# Reading a minibinder interface on ribosomal protein uS15

The surface this binder covers on bacterial small ribosomal subunit protein uS15 is a mostly helical patch of leucine, isoleucine and valine, bordered by lysines and arginines, with a C-terminal loop at one edge.

Target sequence: MLTQKAKEKVIEQHKIHETDSGSSEVQVALLSEEILRLISHLKKHPKDFSSKRGLLRQVAKRRTLLAYLKHESPKRYVALAKKLGIKAA

Starting 74-residue minibinder: DMPERQFKLALVEVLAEIPRTVLKSKSPDEIIELAKMFIEIDPNLKSAYEKFEKTHPPEEAKKIIVELWQILKQ

The predicted pose of the binder on its target:
């Protein structure tokens, strides 16, 4: 029987090796929406350093996820990049 | 506004890579010039900017650059 940490590791590895369309695109879309929300929030609340750290974390996570998709599933990366307005190489 | 959203996302990704100490050393005019340099060399940001500029005046791009810089340099 797998521990919860082992299950979480398997789920994360599955995302790295092969990402089905909805899960990966949903994750990138959610990250994009949260980044935009945090930008708007920080314009109004510039001293909210906790939210600024969250912004930087989400930006790094989105970049990492897109890089993984590019390496693990180039065809799906190109499709997702086109949907997001990112110039695909 | 999809072009604005995509420009913000592409721009924050690029500007977030700049060390905070470097960001704090810039003036508004200097960060605008630095961002213009990135627009010329980063294909994703260039594409996003070109779509954005079709429906927005150049002053809106400068405003967004300065706003993101102010957030990131803190």
């Amino acid at each position: 029987m797998l521990t919860q940490k082992a299950k979480e590791k398997v789920i994360e590895q599955h995302k790295i090796h092969e990402t089905d369309s909805g899960s990966s695109e949903v994750q990138v879309a959610l990250l994009s929406e949260e980044i935009l929300r945090l930008i708007s929030h920080l314009k109004k609340h510039p001293k909210d350093f906790s939210s600024k750290r969250g912004l930087l974390r989400q930006v790094a996570k989105r970049r990492t996820l897109l890089a993984y998709l590019k390496h693990e599933s180039p065809k799906r990366y190109v499709a997702l990049a086109k949907k997001l307005g990112i110039k695909a190489a | 506004d999809m072009p604005e959203r995509q420009f913000k996302l592409a721009l924050v990704e690029v500007l977030a890579e700049i060390p905070r100490t470097v960001l704090k050393s810039k003036s508004p005019d200097e960060i605008i010039e630095l961002a213009k340099m990135f627009i010329e060399i980063d294909p994703n940001l260039k594409s996003a900017y070109e779509k954005f500029e079709k429906t927005h005046p150049p002053e809106e791009a400068k405003k967004i650059i300065v706003e993101l810089w102010q957030i990131l340099k803190q």

All structures and binding changes here come from computational prediction, and none is measured.

Binder helix 1 lays Leu9 against target Ser32, Ile35 and Leu36, and Val12 against target Ile39 and Val59. Helix 4 follows the target's C-terminal loop, while helix 5 runs past target Ile39, Leu42, Lys43 and Lys52. Each mutant is built on the running best and compared with it. Residues belong to the binder unless marked as the target's.

## Helices 4 and 5

The model estimates that Pro43Tyr with Ile71Tyr greatly diminishes binding. Originally, Pro43 rests on target Lys87 and Ile71 nestles against target Ile39 and Leu42. The mutant cannot be placed reliably. A tyrosine may be too bulky for the isoleucine's spot, but either mutation could be responsible.

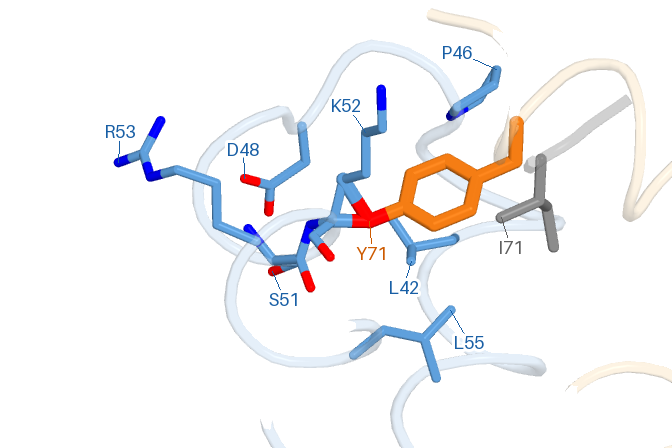
Ile71Tyr near target Leu42, Lys52 and Leu55, with the old side chain gray, the new one orange and target residues blue. Dashes in these pictures mark polar contacts in a single prediction; a bond that most other predictions lack is treated as absent in the text.

Where Lys51Asn and Glu67Asp are made, predicted affinity climbs, and this becomes the running best. Asp67 keeps the glutamate's salt bridge to target Lys43 on a shorter side chain, while Asn51 gives up a faint contact with target Gly85. A less flexible acid may be cheaper to hold in place, though neither mutation is tested alone. The gain comes despite binder Lys63 now sitting near target Lys43.

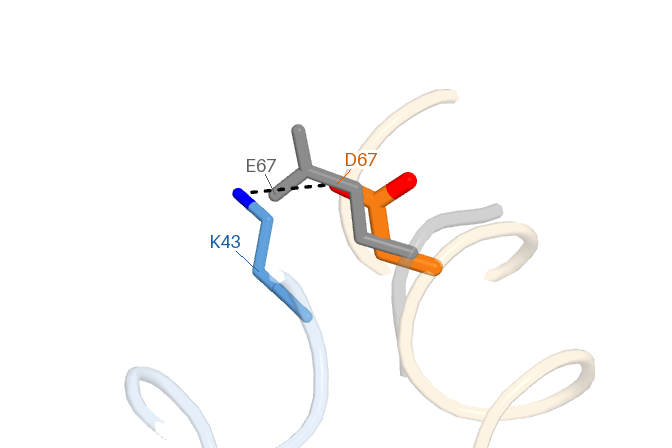
Glu67Asp beside target Lys43.

## Helix 1 and the central patch

Modeling suggests that, with Gln6Glu and Val12Leu, the binder loses affinity. Position 6 trades its hydrogen bond to the backbone of target Leu84 for a salt bridge with target Arg62. Leu12 additionally reaches target Leu55, and Glu13 loses its bridge to target Arg63. The new contacts may come at the expense of the existing fit.

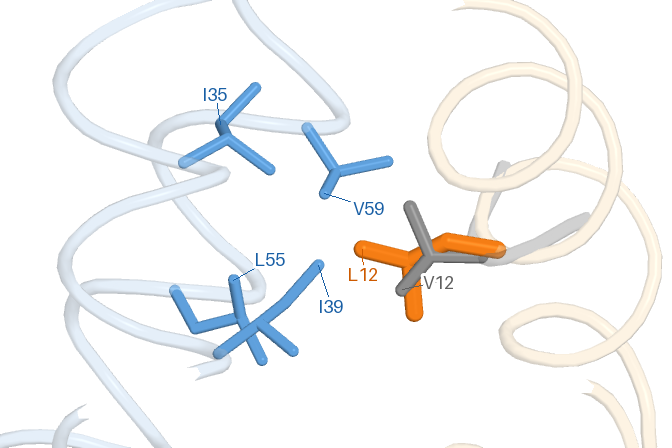
Val12Leu among target Ile35, Ile39, Leu55 and Val59.

Glu13Tyr with Asp67Arg is estimated to weaken binding sharply. The two acids had paired with target Arg63 and Lys43, respectively, and no dependable bound arrangement emerges for the mutant. An arginine facing a lysine is plausibly repulsive, although the tyrosine may also contribute.

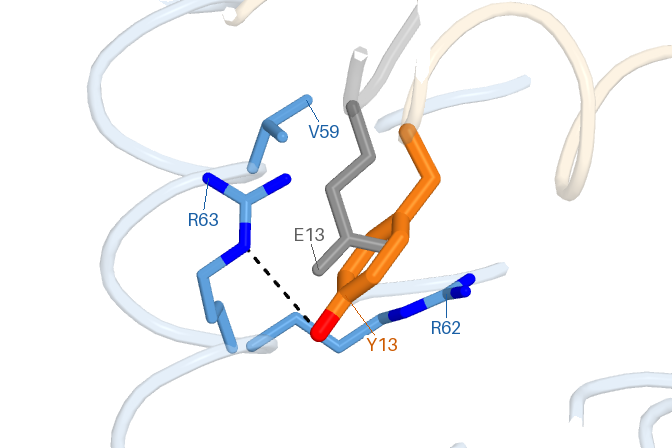
Glu13Tyr with target Val59, Arg62 and Arg63.

With Arg5Val and Lys8Phe, predicted affinity falls steeply. Both original side chains lie against target Leu36, and Arg5 also forms a salt bridge with target Glu33. Valine cannot replace that bridge and phenylalanine adds bulk, but the mutant's placement is too uncertain to say which matters.

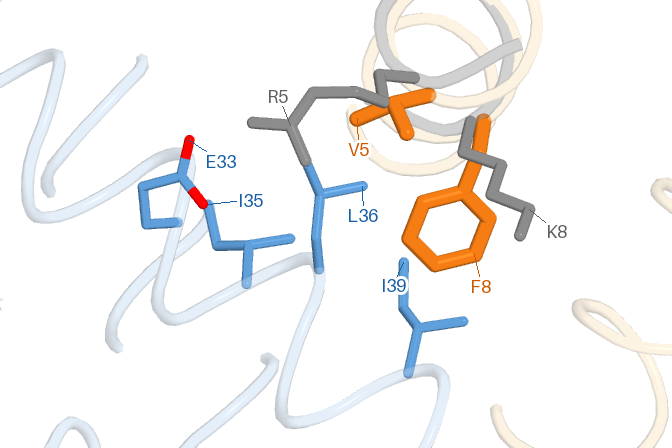
Arg5Val and Lys8Phe, overlaid on the earlier design's pose, near target Glu33, Leu36 and Ile39.

## The rim at target Arg63 and Lys52

Upon Glu13Gln and Leu72Gly, the modeled binder loses much of its affinity. Gln13 still touches target Arg63, but loses the salt bridge, the backbone hydrogen bond and the contact with target Val59. Gly72 keeps the main-chain hydrogen bond to target Lys52, so any cost there may come from glycine loosening the helix.

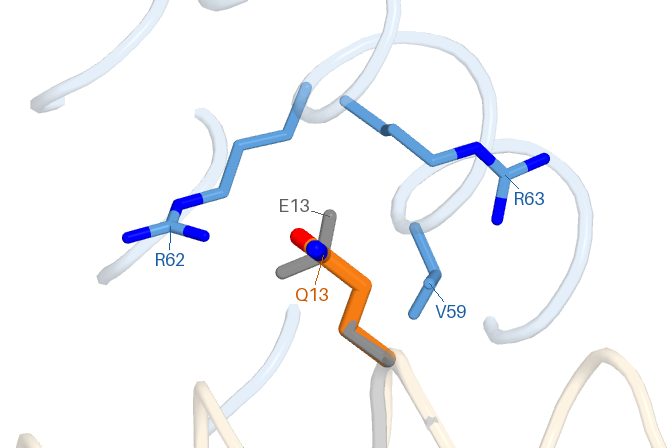
Glu13Gln beside target Val59, Arg62 and Arg63.

The model estimates that Leu72Pro with Lys73Tyr severely reduces binding. Beforehand, the Leu72 backbone bonds to target Lys52, which Lys73 only grazes. The mutant has no trustworthy docked position. Proline could distort the end of helix 5 and displace that backbone.

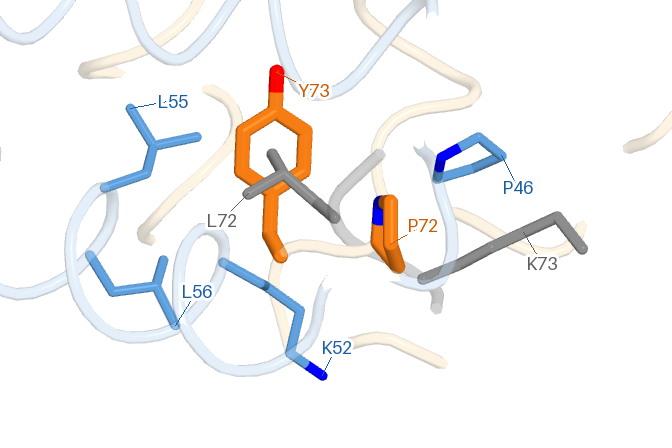
Leu72Pro and Lys73Tyr near target Pro46, Lys52 and Leu56.

## The target's C-terminal loop

Where Met2Pro and Gln6Asn are made, predicted affinity is roughly preserved, and the running best stays as it is. Asn6 retains the hydrogen bond to the backbone of target Leu84, so the shorter amide seems sufficient. Pro2 sheds only marginal contacts with target Lys83 and Leu84.

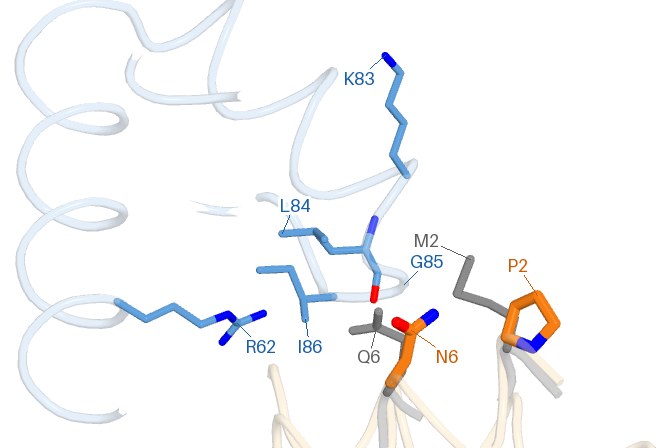
Met2Pro and Gln6Asn by target Lys83, Leu84 and Gly85.

Modeling suggests that, with Gln6Asn, Arg20Val and Asn44Asp, the binder gains affinity, and all three carry forward. Asn6 again bonds to target Leu84, Val20 removes a positive charge near target Lys52, and Asp44 sits more closely against target Ile86. Since Gln6Asn was just part of a neutral pair, the likelier explanation is that the other mutations better complement this basic surface.

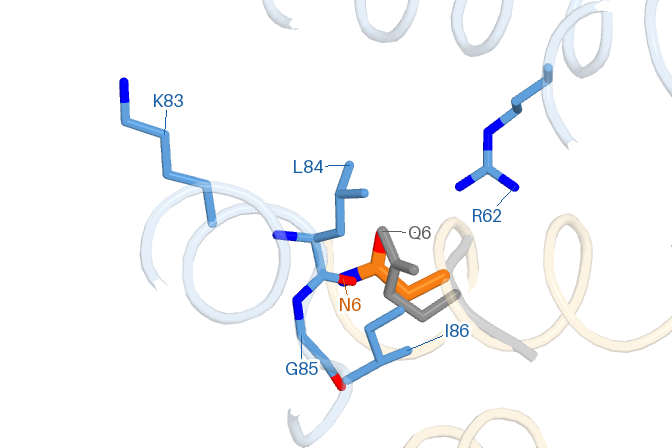
Gln6Asn next to target Leu84, Gly85 and Ile86.

## Charged positions around the patch

Glu17Gln with Leu72Asp is estimated to cut binding heavily. Glu17 had formed a salt bridge with target Arg63, which a neutral amide cannot do. Leu72 had bonded to target Lys52 through its backbone, and aspartate favors a helix less than leucine. Both explanations are tentative because the model cannot settle on a complex.

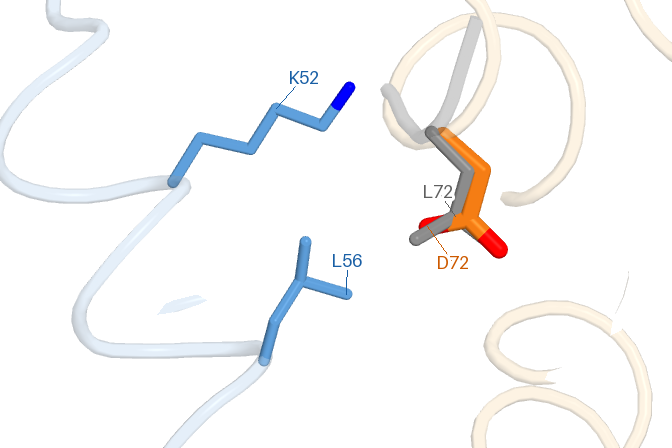
Leu72Asp with target Lys52 and Leu56.

With Asn6Gln and Glu13Met, computed affinity drops a long way. Gln6 keeps the bond to target Leu84. Met13 lies along target Val59, Arg62 and Arg63, but lacks the glutamate's salt bridges to both arginines. Keeping a long side chain there without its charge may be a poor trade.

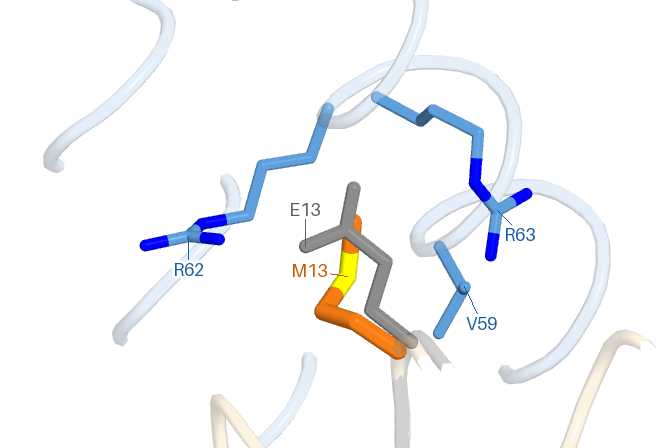
Glu13Met alongside target Val59, Arg62 and Arg63.

Upon Lys26Leu, Glu53Ala and Lys73Ala, the binder is predicted to lose a great deal of affinity. Positions 26 and 53 have no consistent target contact before or after, position 73 still just brushes target Lys52, and Gln74 gains contact with target Pro46. The contacts do not explain this result.

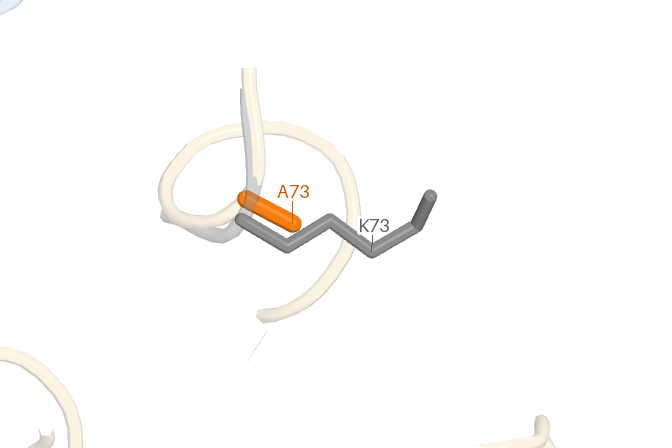
Lys73Ala, with no target residue near enough to draw.

The model estimates that Lys26Met with Asp67Glu strongly diminishes binding. Glu67 keeps the salt bridge to target Lys43 but loses the close packing, and binder Lys63 no longer sits near that lysine. This fits a preference for aspartate. However, Lys26, though off the interface, has now been replaced in two poor mutants and may matter indirectly.

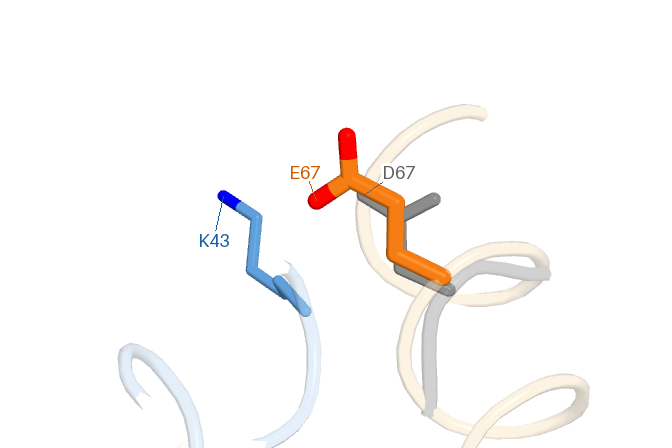
Asp67Glu facing target Lys43.

Where Glu13Lys and Leu72Met are made, predicted affinity plunges. Lys13 loses the bridges to target Arg62 and Arg63 and only skims target Val59, while Glu17 stops packing against target Arg63. Charge repulsion is a reasonable suspect. New contacts from Met72 to target Leu56 and from Ile71 to target Lys43 evidently do not compensate.

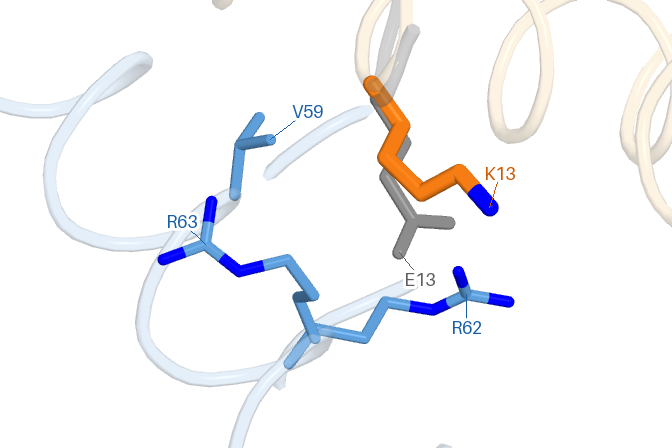
Glu13Lys near target Val59, Arg62 and Arg63.

Modeling suggests that, upon Glu13Thr and Ser47Thr, the binder gains affinity, giving a new running best. Thr13 only lightly touches target Val59, Arg62 and Arg63, so the salt bridges at this position are dispensable, at least in this pairing. Thr47 meets target Ile86 and Lys87 as serine did. A compact residue may suit position 13, or the added methyl at 47 may improve the fit; the contacts do not decide it.

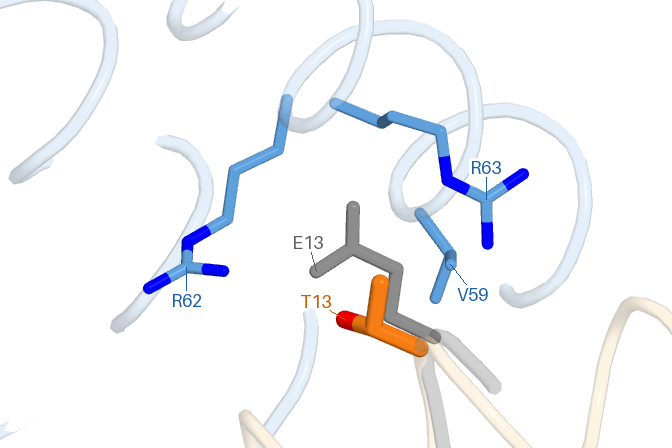
Glu13Thr opposite target Val59, Arg62 and Arg63.

## Target Leu36, Ile39 and the Pro46 loop

Lys8Ile with Ser25Lys is estimated to boost binding, and both are kept. Ile8 rests on target Leu36 as lysine did, while position 25 stays clear of the target. A nonpolar side chain plausibly suits that leucine better and removes a positive charge from a basic neighborhood, though Lys25 could help indirectly.

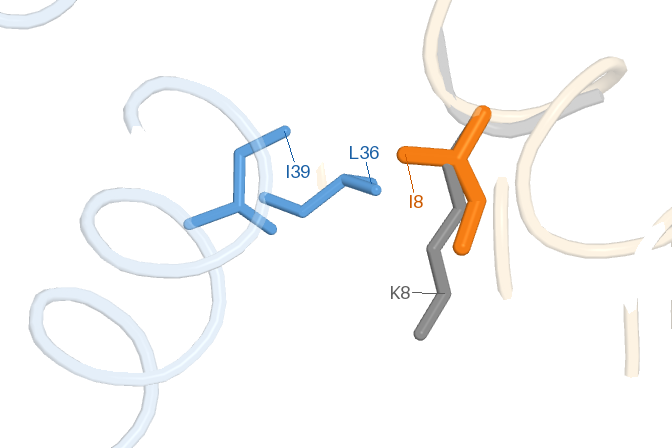
Lys8Ile beside target Leu36 and Ile39.

With Val12Gln and Val20Ile, predicted affinity falls sharply. Val12 had sat against target Ile39 and Val59, whereas Val20 hardly reached target Lys52. The mutant's binding mode is unresolved, but burying a polar amide in the hydrophobic center is the more likely problem.

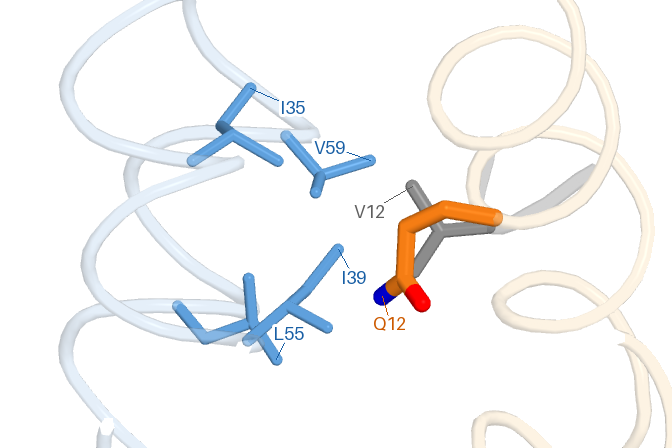
Val12Gln among target Ile35, Ile39, Leu55 and Val59.

Upon Arg5Lys and Gln74Asn, the modeled binder retains about the same affinity, and neither mutation is adopted. Lys5 stays on target Leu36 but loses the bridge to target Glu33. Asn74 replaces glancing contacts with hydrogen bonds to the backbone of target Pro46 and, through its own backbone, to target Lys52. The effects may cancel, or both may be small.

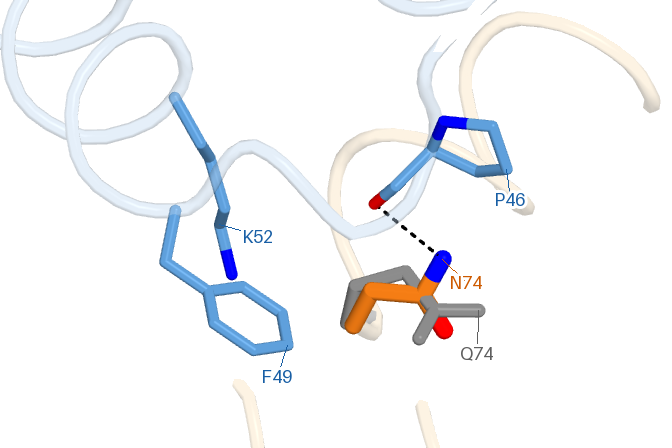
Gln74Asn near target Pro46, Phe49 and Lys52.

The model estimates that Ile8Tyr with Leu68Ile greatly weakens binding. Tyr8 keeps target Leu36, reaches target Ile39 and hydrogen bonds to target Lys43. Meanwhile, position 68 loses its hold on target Ile39, and the backbone bond between Ala48 and target Gly85 disappears. The larger ring or the altered branching may shift how the helices sit.

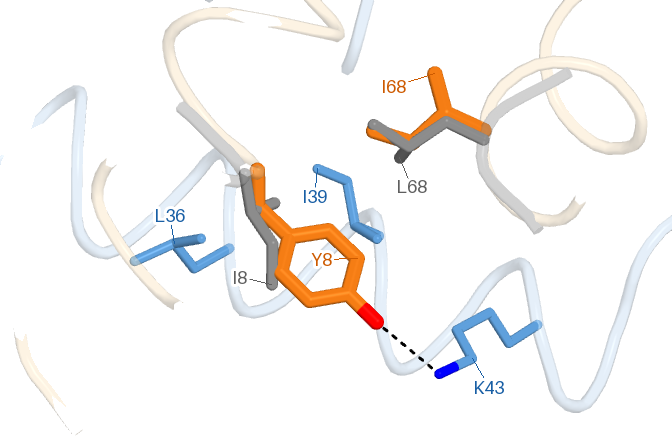
Ile8Tyr and Leu68Ile around target Leu36, Ile39 and Lys43.

## The whole interface

The overall best is the design that added Lys8Ile and Ser25Lys. It also carries Gln6Asn, Glu13Thr, Arg20Val, Asn44Asp, Ser47Thr, Lys51Asn and Glu67Asp. It is predicted to bind far better than the start, with a confidently modeled interface.

Final sequence: DMPERNFILALVTVLAEIPVTVLKKKSPDEIIELAKMFIEIDPDLKTAYENFEKTHPPEEAKKIIVDLWQILKQ

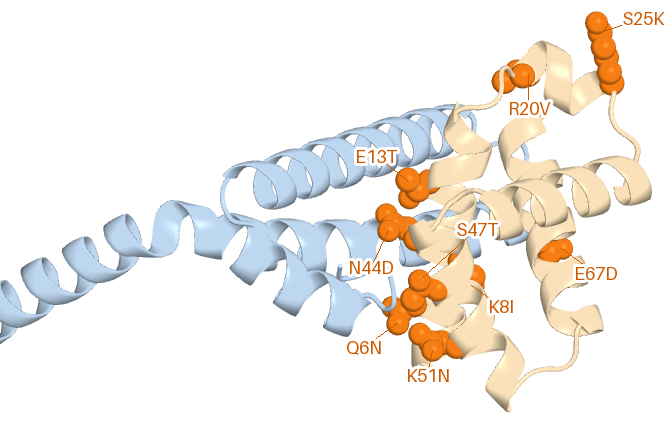
The final complex, with the target pale blue, the binder pale orange and side chains that differ from the start as orange spheres.

The predictions favor an aliphatic center, with Ile8, Leu9, Val12, Leu68 and Ile71 covering target Ile35, Leu36, Ile39, Leu42 and Val59. Around it, they favor matched charges: Arg5 at target Glu33, Glu17 at target Arg63 and a short acid, Asp67, at target Lys43. The target's C-terminal loop is held by an amide at position 6 and by Pro43, Asp44, Thr47 and the Ala48 backbone. Position 13 does best with threonine or glutamate, position 20 with an uncharged valine, and position 72 with leucine, whose backbone meets target Lys52.

Since the mutations came in groups, the cautions are inferences. The predictions argue against positive charge at 13 or 67, larger or polar residues at 12, aromatics at 8 or 71, helix-breaking residues at 72, and hydrophobic replacements for Lys26.